# Minibinder variants against a DUF2384 domain-containing protein

Target, a DUF2384 domain-containing protein from Pseudomonadaceae: MSEQERLKRINSGFEVVWLSSTKSAFEVDASVIGDLANLSVRTISTREKDNSPLDLTTSERLDRLAYLAVLARSVFECSSAAKEWMVAPNESLGGAAPFHLCKTELGGRQARRALLAIEWGGVV

Starting minibinder, 64 residues: MSEEEKERLMEENLLKIFELKESGNAEELLNFARRLGIEPEIDPSTPEGIREIKRKFKEKLEAA

A model of the two together, with the target as the first chain:
């Protein structure tokens, strides 16, 4: 996906169904998804009925998460291995799971650099 | 080429290879490899072919 296509999706706002899809794909609790979206679980359930777009901050977080997940799949060449890496606390990332690092741009960058180090054998 | 630029190119090309593999578009994957200056010897739709393309791309970046 081009950088312009990503910007268009972020600026239009992700649909709230993306939160349910993320919860299922990573097998995380509803509270984790609520923390990602800065919304209560109850508010998410209510908004799913009207399918309103998510705000910019949440949309940027989902974009970073989707990007990192695809990069992990391309590095590990195994969807289950990529998922496990995404959700497991990682000592080299300060004990944070890569999934949670996507809440910020700096955290997302750290996670992407960790994947490149894995692919390149530490050259980066 | 700076290390930051090499990292960016590696990231972009890994994602493009994965996108083309997942779409099942073997013809475009082959075309993409050729645009990188790589002539695959192994069928690029196979895991072995993907690893060949990634390895040769890494070698080209290291030589630059």
């Amino acid at each position: 996906m081009s950088e312009q296509e990503r910007l268009k999706r972020i600026n239009s706002g992700f649909e709230v169904v993306w939160l349910s899809s993320t919860k299922s794909a990573f097998e995380v609790d509803a509270s984790v998804i609520g923390d990602l979206a800065n919304l209560s679980v109850r508010t998410i359930s209510t908004r799913e009925k009207d399918n309103s777009p998510l705000d910019l901050t949440t949309s940027e977080r989902l974009d970073r998460l989707a990007y990192l997940a695809v990069l992990a799949r391309s590095v590990f060449e195994c969807s289950s291995a990529a998922k496990e890496w995404m959700v497991a606390p990682n000592e080299s990332l300060g004990g944070a799971a890569p999934f949670h690092l996507c809440k910020t741009e700096l955290g997302g960058r750290q996670a992407r650099r960790a994947l490149l180090a894995i692919e390149w054998g530490g050259v980066v | 080429m700076s290390e930051e630029e090499k990292e960016r190119l590696m990231e972009e090309n890994l994602l493009k290879i994965f996108e083309l593999k997942e779409s099942g578009n073997a013809e475009e994957l082959l075309n993409f490899a050729r645009r990188l200056g790589i002539e695959p010897e192994i069928d690029p739709s196979t895991p072995e072919g993907i690893r060949e393309i990634k390895r040769k791309f890494k070698e080209k970046l290291e030589a630059a």

The site is mostly helical. Target Tyr67, Val70, Leu71, Leu116 and Trp120 provide a nonpolar surface, accompanied by Ser74 and the charged Arg73, Glu77, Arg112, Arg113 and Glu119. Binder helix 1 lies across the nonpolar residues and reaches the arginines, while helix 3 meets target Ser74, Glu77 and Trp120.

Every structure and binding outcome described here is computed rather than measured. Each variant is built on and compared with the current lead, initially the starting design.

## 1. Glu22Ile

For the Glu22Ile variant, predicted affinity for the target falls relative to the current lead. Binder Glu22, in helix 1, forms a salt bridge with target Arg73. Isoleucine has no charge to sustain that pairing, which probably explains the loss, although the variant cannot be placed reliably on the target.

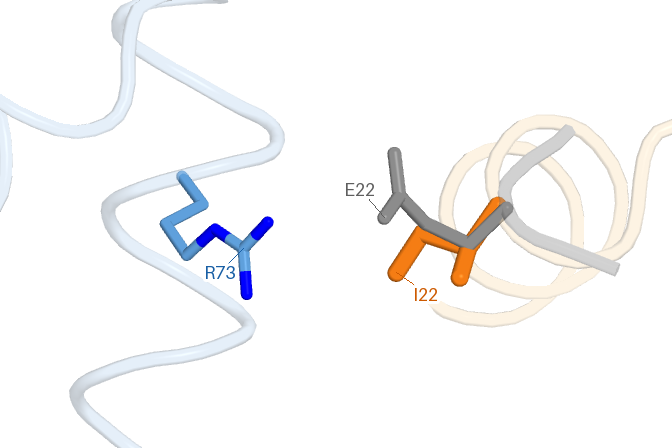
Glu22Ile beside target Arg73, overlaid on the earlier design's pose, with the old side chain gray, the new one orange and the target blue. Throughout, dashed lines are the polar contacts of just the one model drawn; the description keeps to bonds found in a majority of the models.

## 2. Glu11Met

The helix 1 mutation Glu11Met is predicted to weaken binding. Binder Glu11 hydrogen-bonds to target Tyr67, pairs with Arg112 and rests against Leu71 and Leu116. Methionine could plausibly cover the leucines but cannot replace the polar interactions. Its actual contacts are uncertain because the model finds no dependable binding mode.

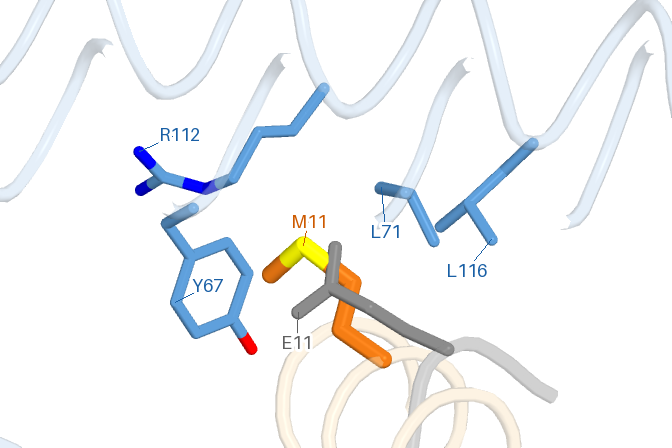
Glu11Met among target Tyr67, Leu71, Arg112 and Leu116.

## 3. Leu14Val/Ile50Thr/Arg51Tyr/Lys54Glu

Modelled binding under Leu14Val/Ile50Thr/Arg51Tyr/Lys54Glu is impaired. In the lead, binder Leu14 sits against target Leu71 and Glu119. On helix 3, Ile50 only grazes target Glu77, while Arg51 and Lys54 form salt bridges with it. Removing one positive charge and reversing the other is a likely cause, but the complex is poorly defined and the mutations' effects cannot be separated.

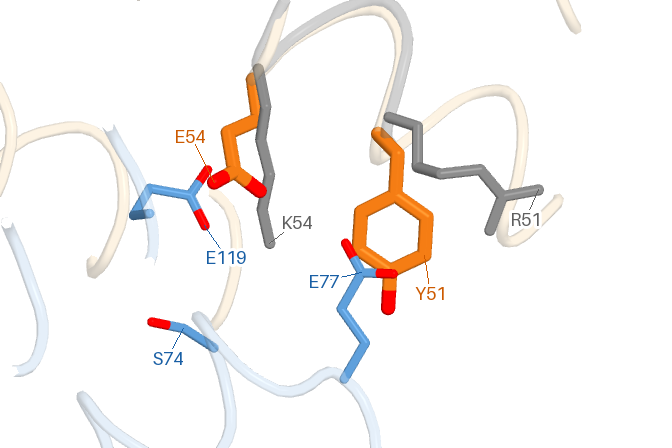
Arg51Tyr and Lys54Glu overlaid on the earlier design's pose, with target Ser74, Glu77 and Glu119.

## 4. Arg51Pro

For the Arg51Pro variant, computed affinity drops below that of the lead. Proline cannot reproduce the salt bridge from binder Arg51 to target Glu77, and it lacks the backbone NH that would help hold helix 3 together. Either could matter, and no trustworthy pose emerges to distinguish them.

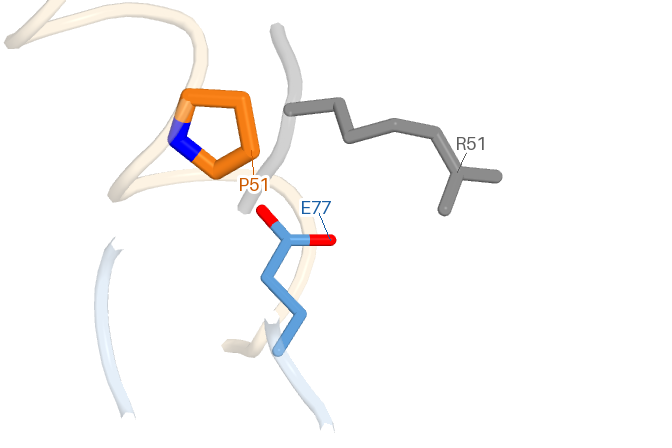
Arg51Pro beside target Glu77.

## 5. Glu11Phe

The aromatic substitution Glu11Phe weakens predicted binding, and the binder's placement becomes uncertain. Like methionine, phenylalanine offers nonpolar surface but gives up the hydrogen bond to target Tyr67 and the salt bridge to Arg112. Together, the two variants suggest that this position needs its polar group despite the neighboring target leucines.

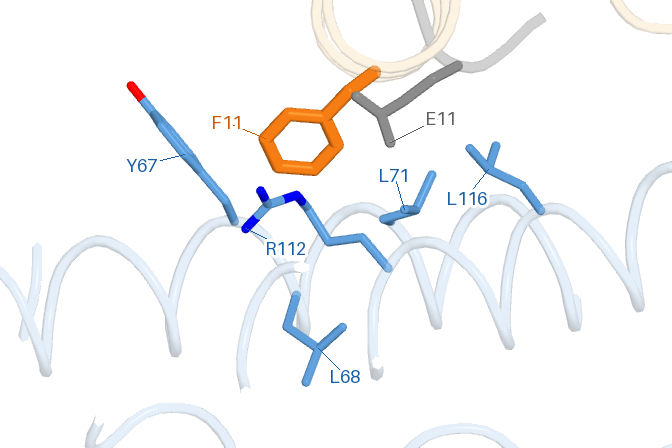
Glu11Phe among target Tyr67, Leu68, Leu71, Arg112 and Leu116.

## 6. Phe18Glu

Predicted binding under Phe18Glu is greatly improved, and this variant becomes the current lead. Binder Phe18, in helix 1, lies against target Val70, Arg73 and Ser74. Glutamate keeps those contacts and adds a salt bridge to Arg73, so it appears to supply enough packing along with a better charge match.

Elsewhere, binder Arg51 now packs against target Glu77 and binder Glu62 against target Trp120, while binder Met10 loses contact with target Leu116.

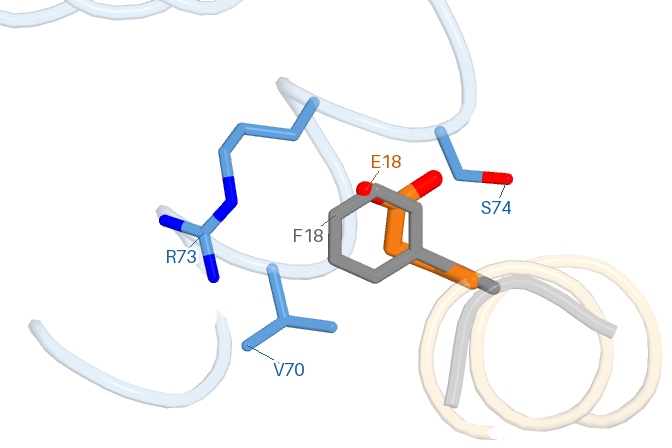
Phe18Glu with target Val70, Arg73 and Ser74.

## 7. Glu62Arg

For the Glu62Arg variant, predicted affinity rises sharply, and the mutation joins Phe18Glu in the lead. Near the end of helix 3, binder Glu62 rests on target Trp120. Arginine retains this contact and adds a hydrogen bond to the tryptophan's backbone, while binder Lys58 gains a salt bridge with target Glu119. A long hydrogen-bond donor probably suits this spot because it can both lie along the ring and reach a backbone carbonyl.

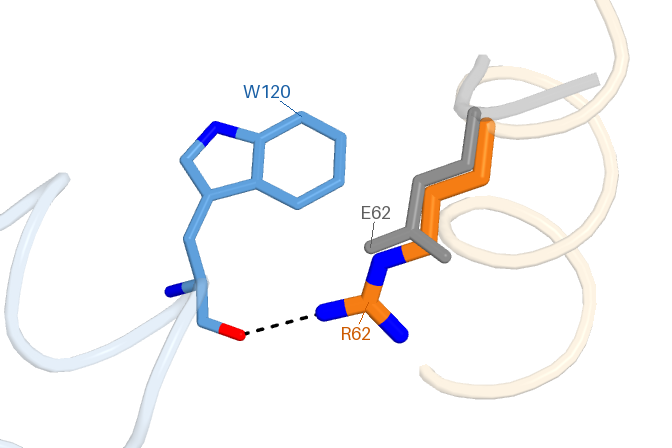
Glu62Arg beside target Trp120.

## 8. Arg51Gly

Removing a helix 3 side chain with Arg51Gly weakens computed binding. Binder Arg51 both packs against target Glu77 and pairs with its charge, whereas glycine makes no lasting contact. Glycine may also loosen the helix. As with proline, the loss could reflect the missing salt bridge, a less stable helix or both.

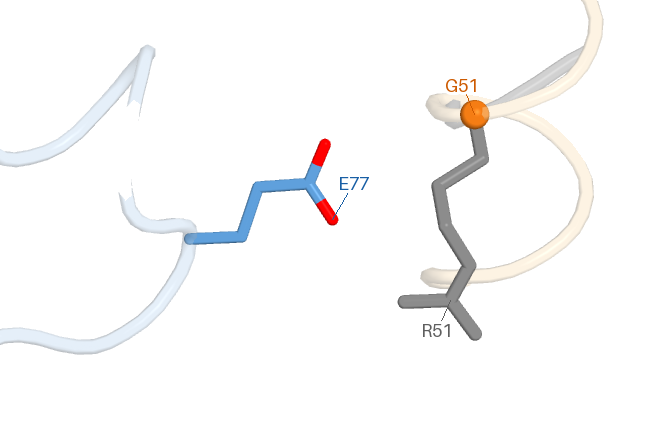
Arg51Gly beside target Glu77.

## 9. Glu19Asp

Binding under Glu19Asp is predicted to be impaired. Binder Glu19, in helix 1, hydrogen-bonds to the backbone of target Met1, and aspartate does the same, so the contacts do not explain the result. Aspartate's shorter reach and lower helix propensity are possible contributors.

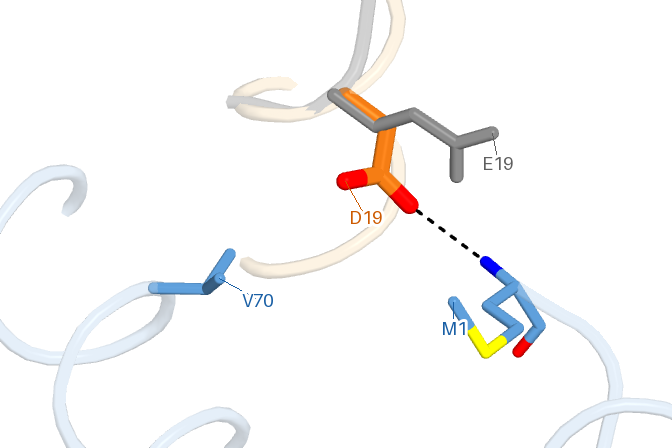
Glu19Asp with target Met1 and Val70.

## 10. Lys6Ala

For the Lys6Ala variant, modelled affinity falls steeply. Binder Lys6, early in helix 1, only brushes target Trp120, and alanine has no persistent contact with the target. So small a contact change does not account for the size of the effect, which cautions against assuming that a peripheral residue is dispensable.

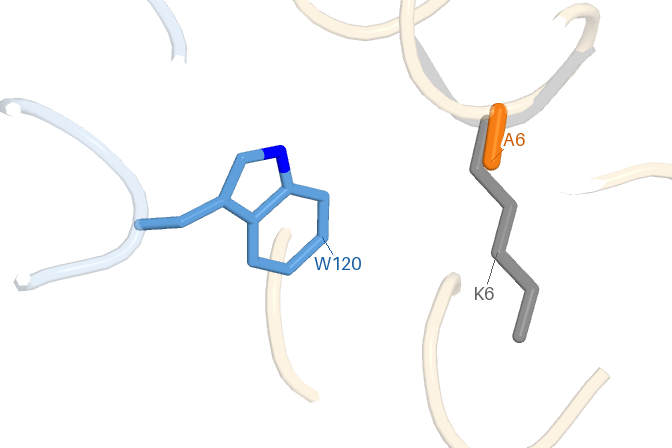
Lys6Ala near target Trp120.

## 11. Met10Lys/Glu11Lys/Leu15Pro/Lys58Arg

The combination Met10Lys/Glu11Lys/Leu15Pro/Lys58Arg greatly weakens predicted binding and leaves no well-defined complex. In the lead, binder Met10 touches target Trp120, Glu11 pairs with target Arg112, Leu15 covers target Tyr67, Val70 and Leu71, and Lys58 engages target Glu119 and Trp120.

The new lysines would put a charge on nonpolar surface and a like charge beside Arg112, while proline could distort helix 1. Lys58Arg is chemically milder, but no mutation's share is isolated.

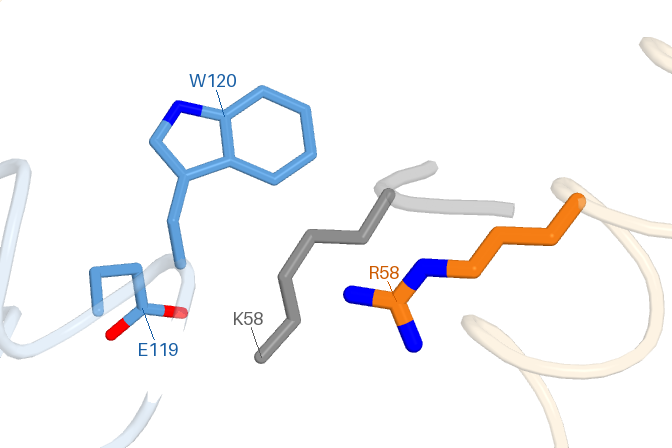
Lys58Arg overlaid on the earlier design's pose, with target Glu119 and Trp120.

## 12. Glu7Phe/Leu15Ile/Ala26Pro/Arg62Lys

Computed binding under Glu7Phe/Leu15Ile/Ala26Pro/Arg62Lys is improved, and all four mutations pass into the lead. Binder Glu7 touches only target Leu116 in the preceding lead, whereas Phe7 spreads over Arg113, Leu116, Ala117 and Trp120. Binder Ile15 and Lys62 keep their predecessors' contacts, and position 26, in helix 2, makes no lasting contact with either side chain.

Binder Met10 also regains target Leu116 and binder Leu14 settles against target Ser74, while the salt bridge from binder Lys58 to target Glu119 disappears. The broader packing of Phe7 is a plausible source of the gain, but this variant does not test it alone.

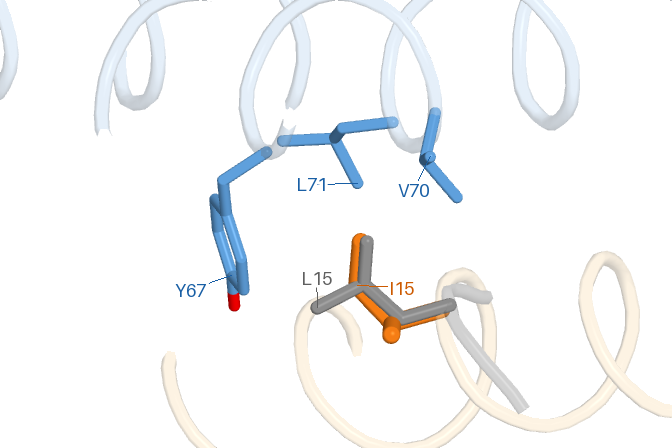
Leu15Ile with target Tyr67, Val70 and Leu71.

## 13. Lys62Glu

For the Lys62Glu variant, predicted affinity falls. Glutamate still lies against target Trp120 and hydrogen-bonds to it, but lysine's bond to the backbone is gone, and binder Phe7 loses contact with target Ala117. Taken with Glu62Arg, this suggests that position 62 prefers a positive side chain able to donate a hydrogen bond to the target backbone.

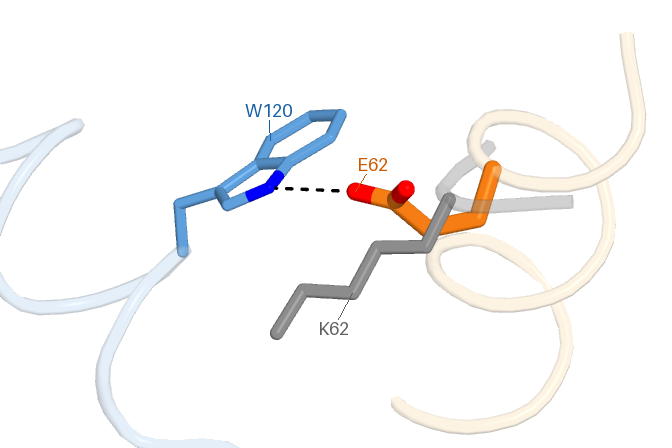
Lys62Glu beside target Trp120.

## 14. Lys54Glu

The charge reversal Lys54Glu is predicted to weaken binding severely. Binder Lys54, in helix 3, hydrogen-bonds to the backbone of target Ser74 and forms a salt bridge with Glu77. Glutamate would instead bring a negative charge near target Glu77 and Glu119. Repulsion and lost bonds are both plausible causes, though the variant has no reliable pose in which to check them.

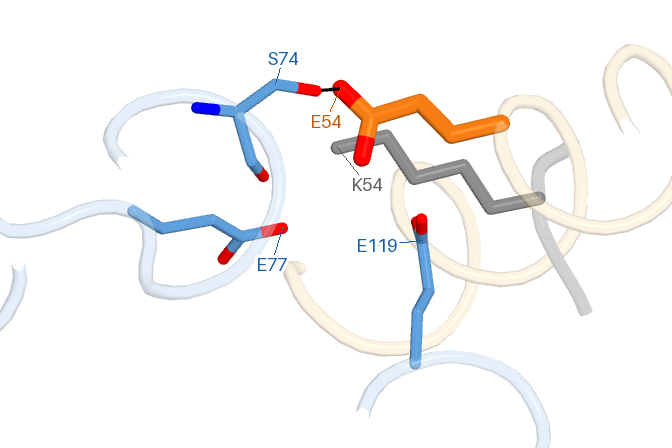
Lys54Glu with target Ser74, Glu77 and Glu119.

## 15. Phe7Glu/Asn13Leu/Lys58Arg/Lys62Glu

Modelled binding under Phe7Glu/Asn13Leu/Lys58Arg/Lys62Glu is strongly impaired. Binder Glu7 pairs with target Arg113 and still touches Leu116, but gives up the ring's wider packing. Binder Arg58 trades lysine's hydrogen bonds to the backbone of target Glu119 and Gly122 for a salt bridge with Glu119, which binder Lys54 also gains. Binder Glu62 again lacks the bond to the target Trp120 backbone, and position 13 stays out of steady contact.

The new salt bridges apparently do not offset the losses. Lys62Glu is unfavorable alone, but the further drop cannot be assigned to any one of the other mutations.

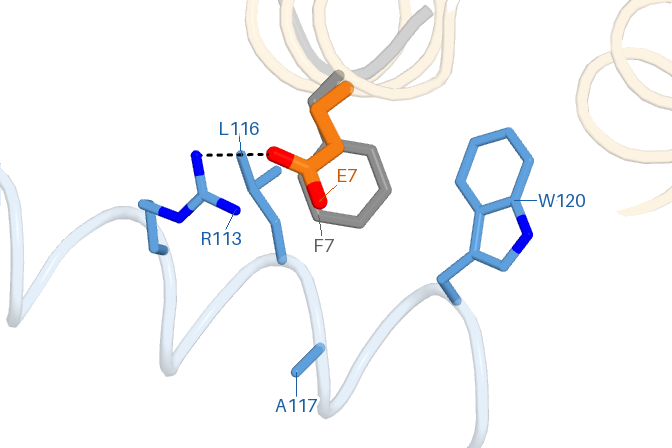
Phe7Glu among target Arg113, Leu116, Ala117 and Trp120.

## 16. Lys54Met

For the Lys54Met variant, computed affinity falls far below that of the lead, and the binder no longer docks convincingly. Methionine resembles lysine in shape but lacks the amino group that engages target Glu77 and the Ser74 backbone. Since a neutral residue fares badly too, repulsion alone is unlikely to explain Lys54Glu. Lysine's own interactions appear to matter.

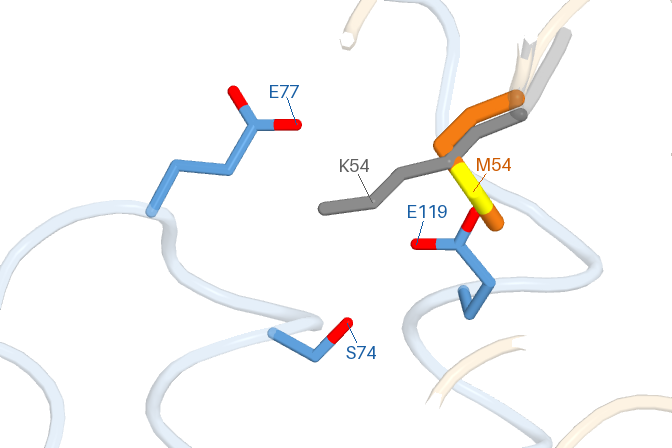
Lys54Met overlaid on the earlier design's pose, with target Ser74, Glu77 and Glu119.

## 17. Glu11Trp/Leu14Val/Glu19Trp/Arg51Met

The combination Glu11Trp/Leu14Val/Glu19Trp/Arg51Met greatly weakens predicted binding. Bulky rings replace the binder glutamates that bond to target Tyr67, Arg112 and Met1. Valine shortens a side chain that fits against target Leu71, Ser74 and Glu119, and methionine removes a charged partner of target Glu77. Any of these could contribute, and the modelled complex is too uncertain to show new contacts.

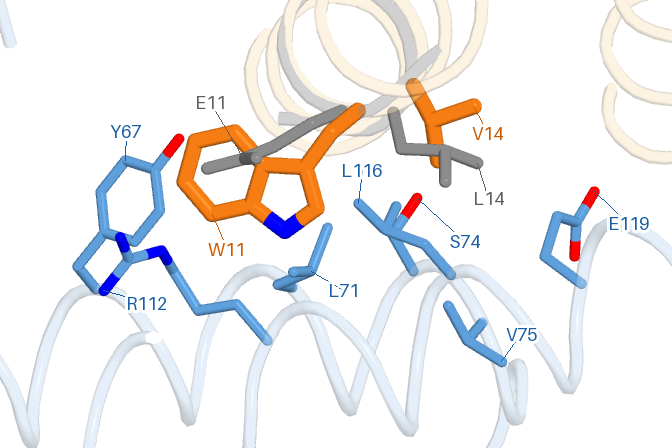
Glu11Trp and Leu14Val overlaid on the earlier design's pose, with target Tyr67, Leu71, Ser74, Val75, Arg112, Leu116 and Glu119.

## 18. Met10Glu

Predicted binding under Met10Glu is severely impaired. Binder Met10, in helix 1, nestles against target Leu116, Glu119 and Trp120. Glutamate still touches Leu116 and Trp120 and adds a hydrogen bond to the latter, while binder Lys58 gains packing on target Glu119. However, binder Phe7 loses target Ala117 and Trp120, and binder Leu14 loses its packing on target Ser74. Placing a carboxylate on nonpolar surface near another acid probably costs more than the hydrogen bond returns.

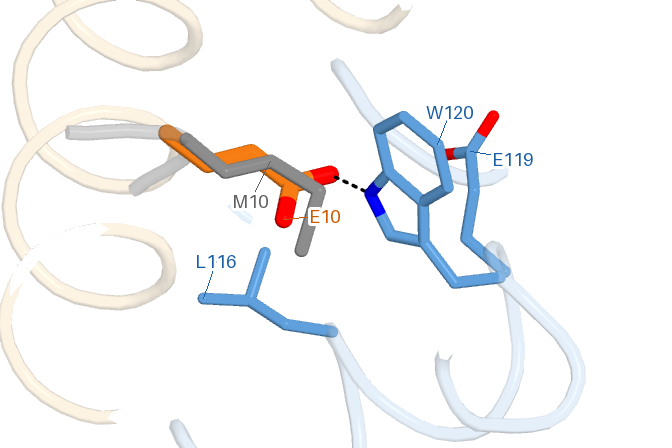
Met10Glu with target Leu116, Glu119 and Trp120.

## The final design

The best design is variant 12, which carries Glu7Phe/Leu15Ile/Phe18Glu/Ala26Pro/Glu62Lys relative to the start. Its predicted binding is far better than the starting design's, and its interface is modelled with confidence.

Final sequence: MSEEEKFRLMEENLIKIEELKESGNPEELLNFARRLGIEPEIDPSTPEGIREIKRKFKEKLKAA

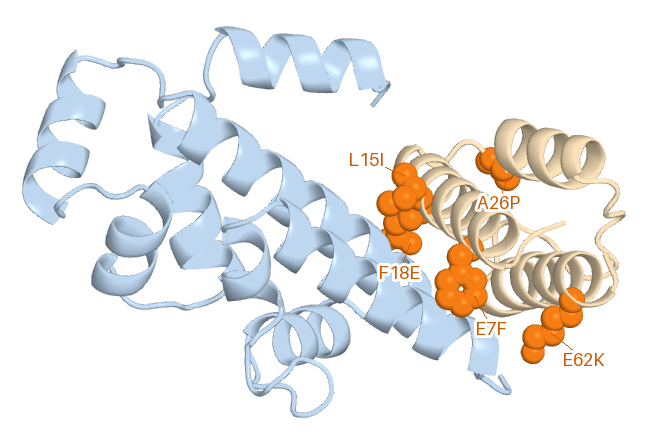
The final complex, with the target pale blue, the binder pale orange and side chains that differ from the start as orange spheres.

## What this target wants from a binder

On helix 1, the predictions favor a nonpolar strip supported by acidic residues. Binder Phe7 and Met10 cover the target around Leu116 and Trp120, while binder Leu14 and Ile15 cover the area around target Leu71. Of these, only Met10 is tested alone. Glutamate is favored at binder position 11, facing target Tyr67 and Arg112, and at positions 18 and 22, facing target Arg73. Binder Glu4 also pairs with target Arg113, though its contribution is untested.

On helix 3, the predictions favor long, positive side chains: Arg51 and Lys54 for target Glu77, and lysine or arginine at position 62 for target Trp120. Binder Lys54, Lys58 and Lys62 all hydrogen-bond to the target backbone, and binder Leu61 adds packing on the tryptophan.

The predictions argue against nonpolar replacements at binder positions 11, 22 and 54, acids at 10, 54 and 62, and glycine or proline at 51. They also favor keeping Lys6 and Glu19, for reasons the contacts leave unclear. An added hydrogen bond or salt bridge looks most useful when the existing packing survives alongside it.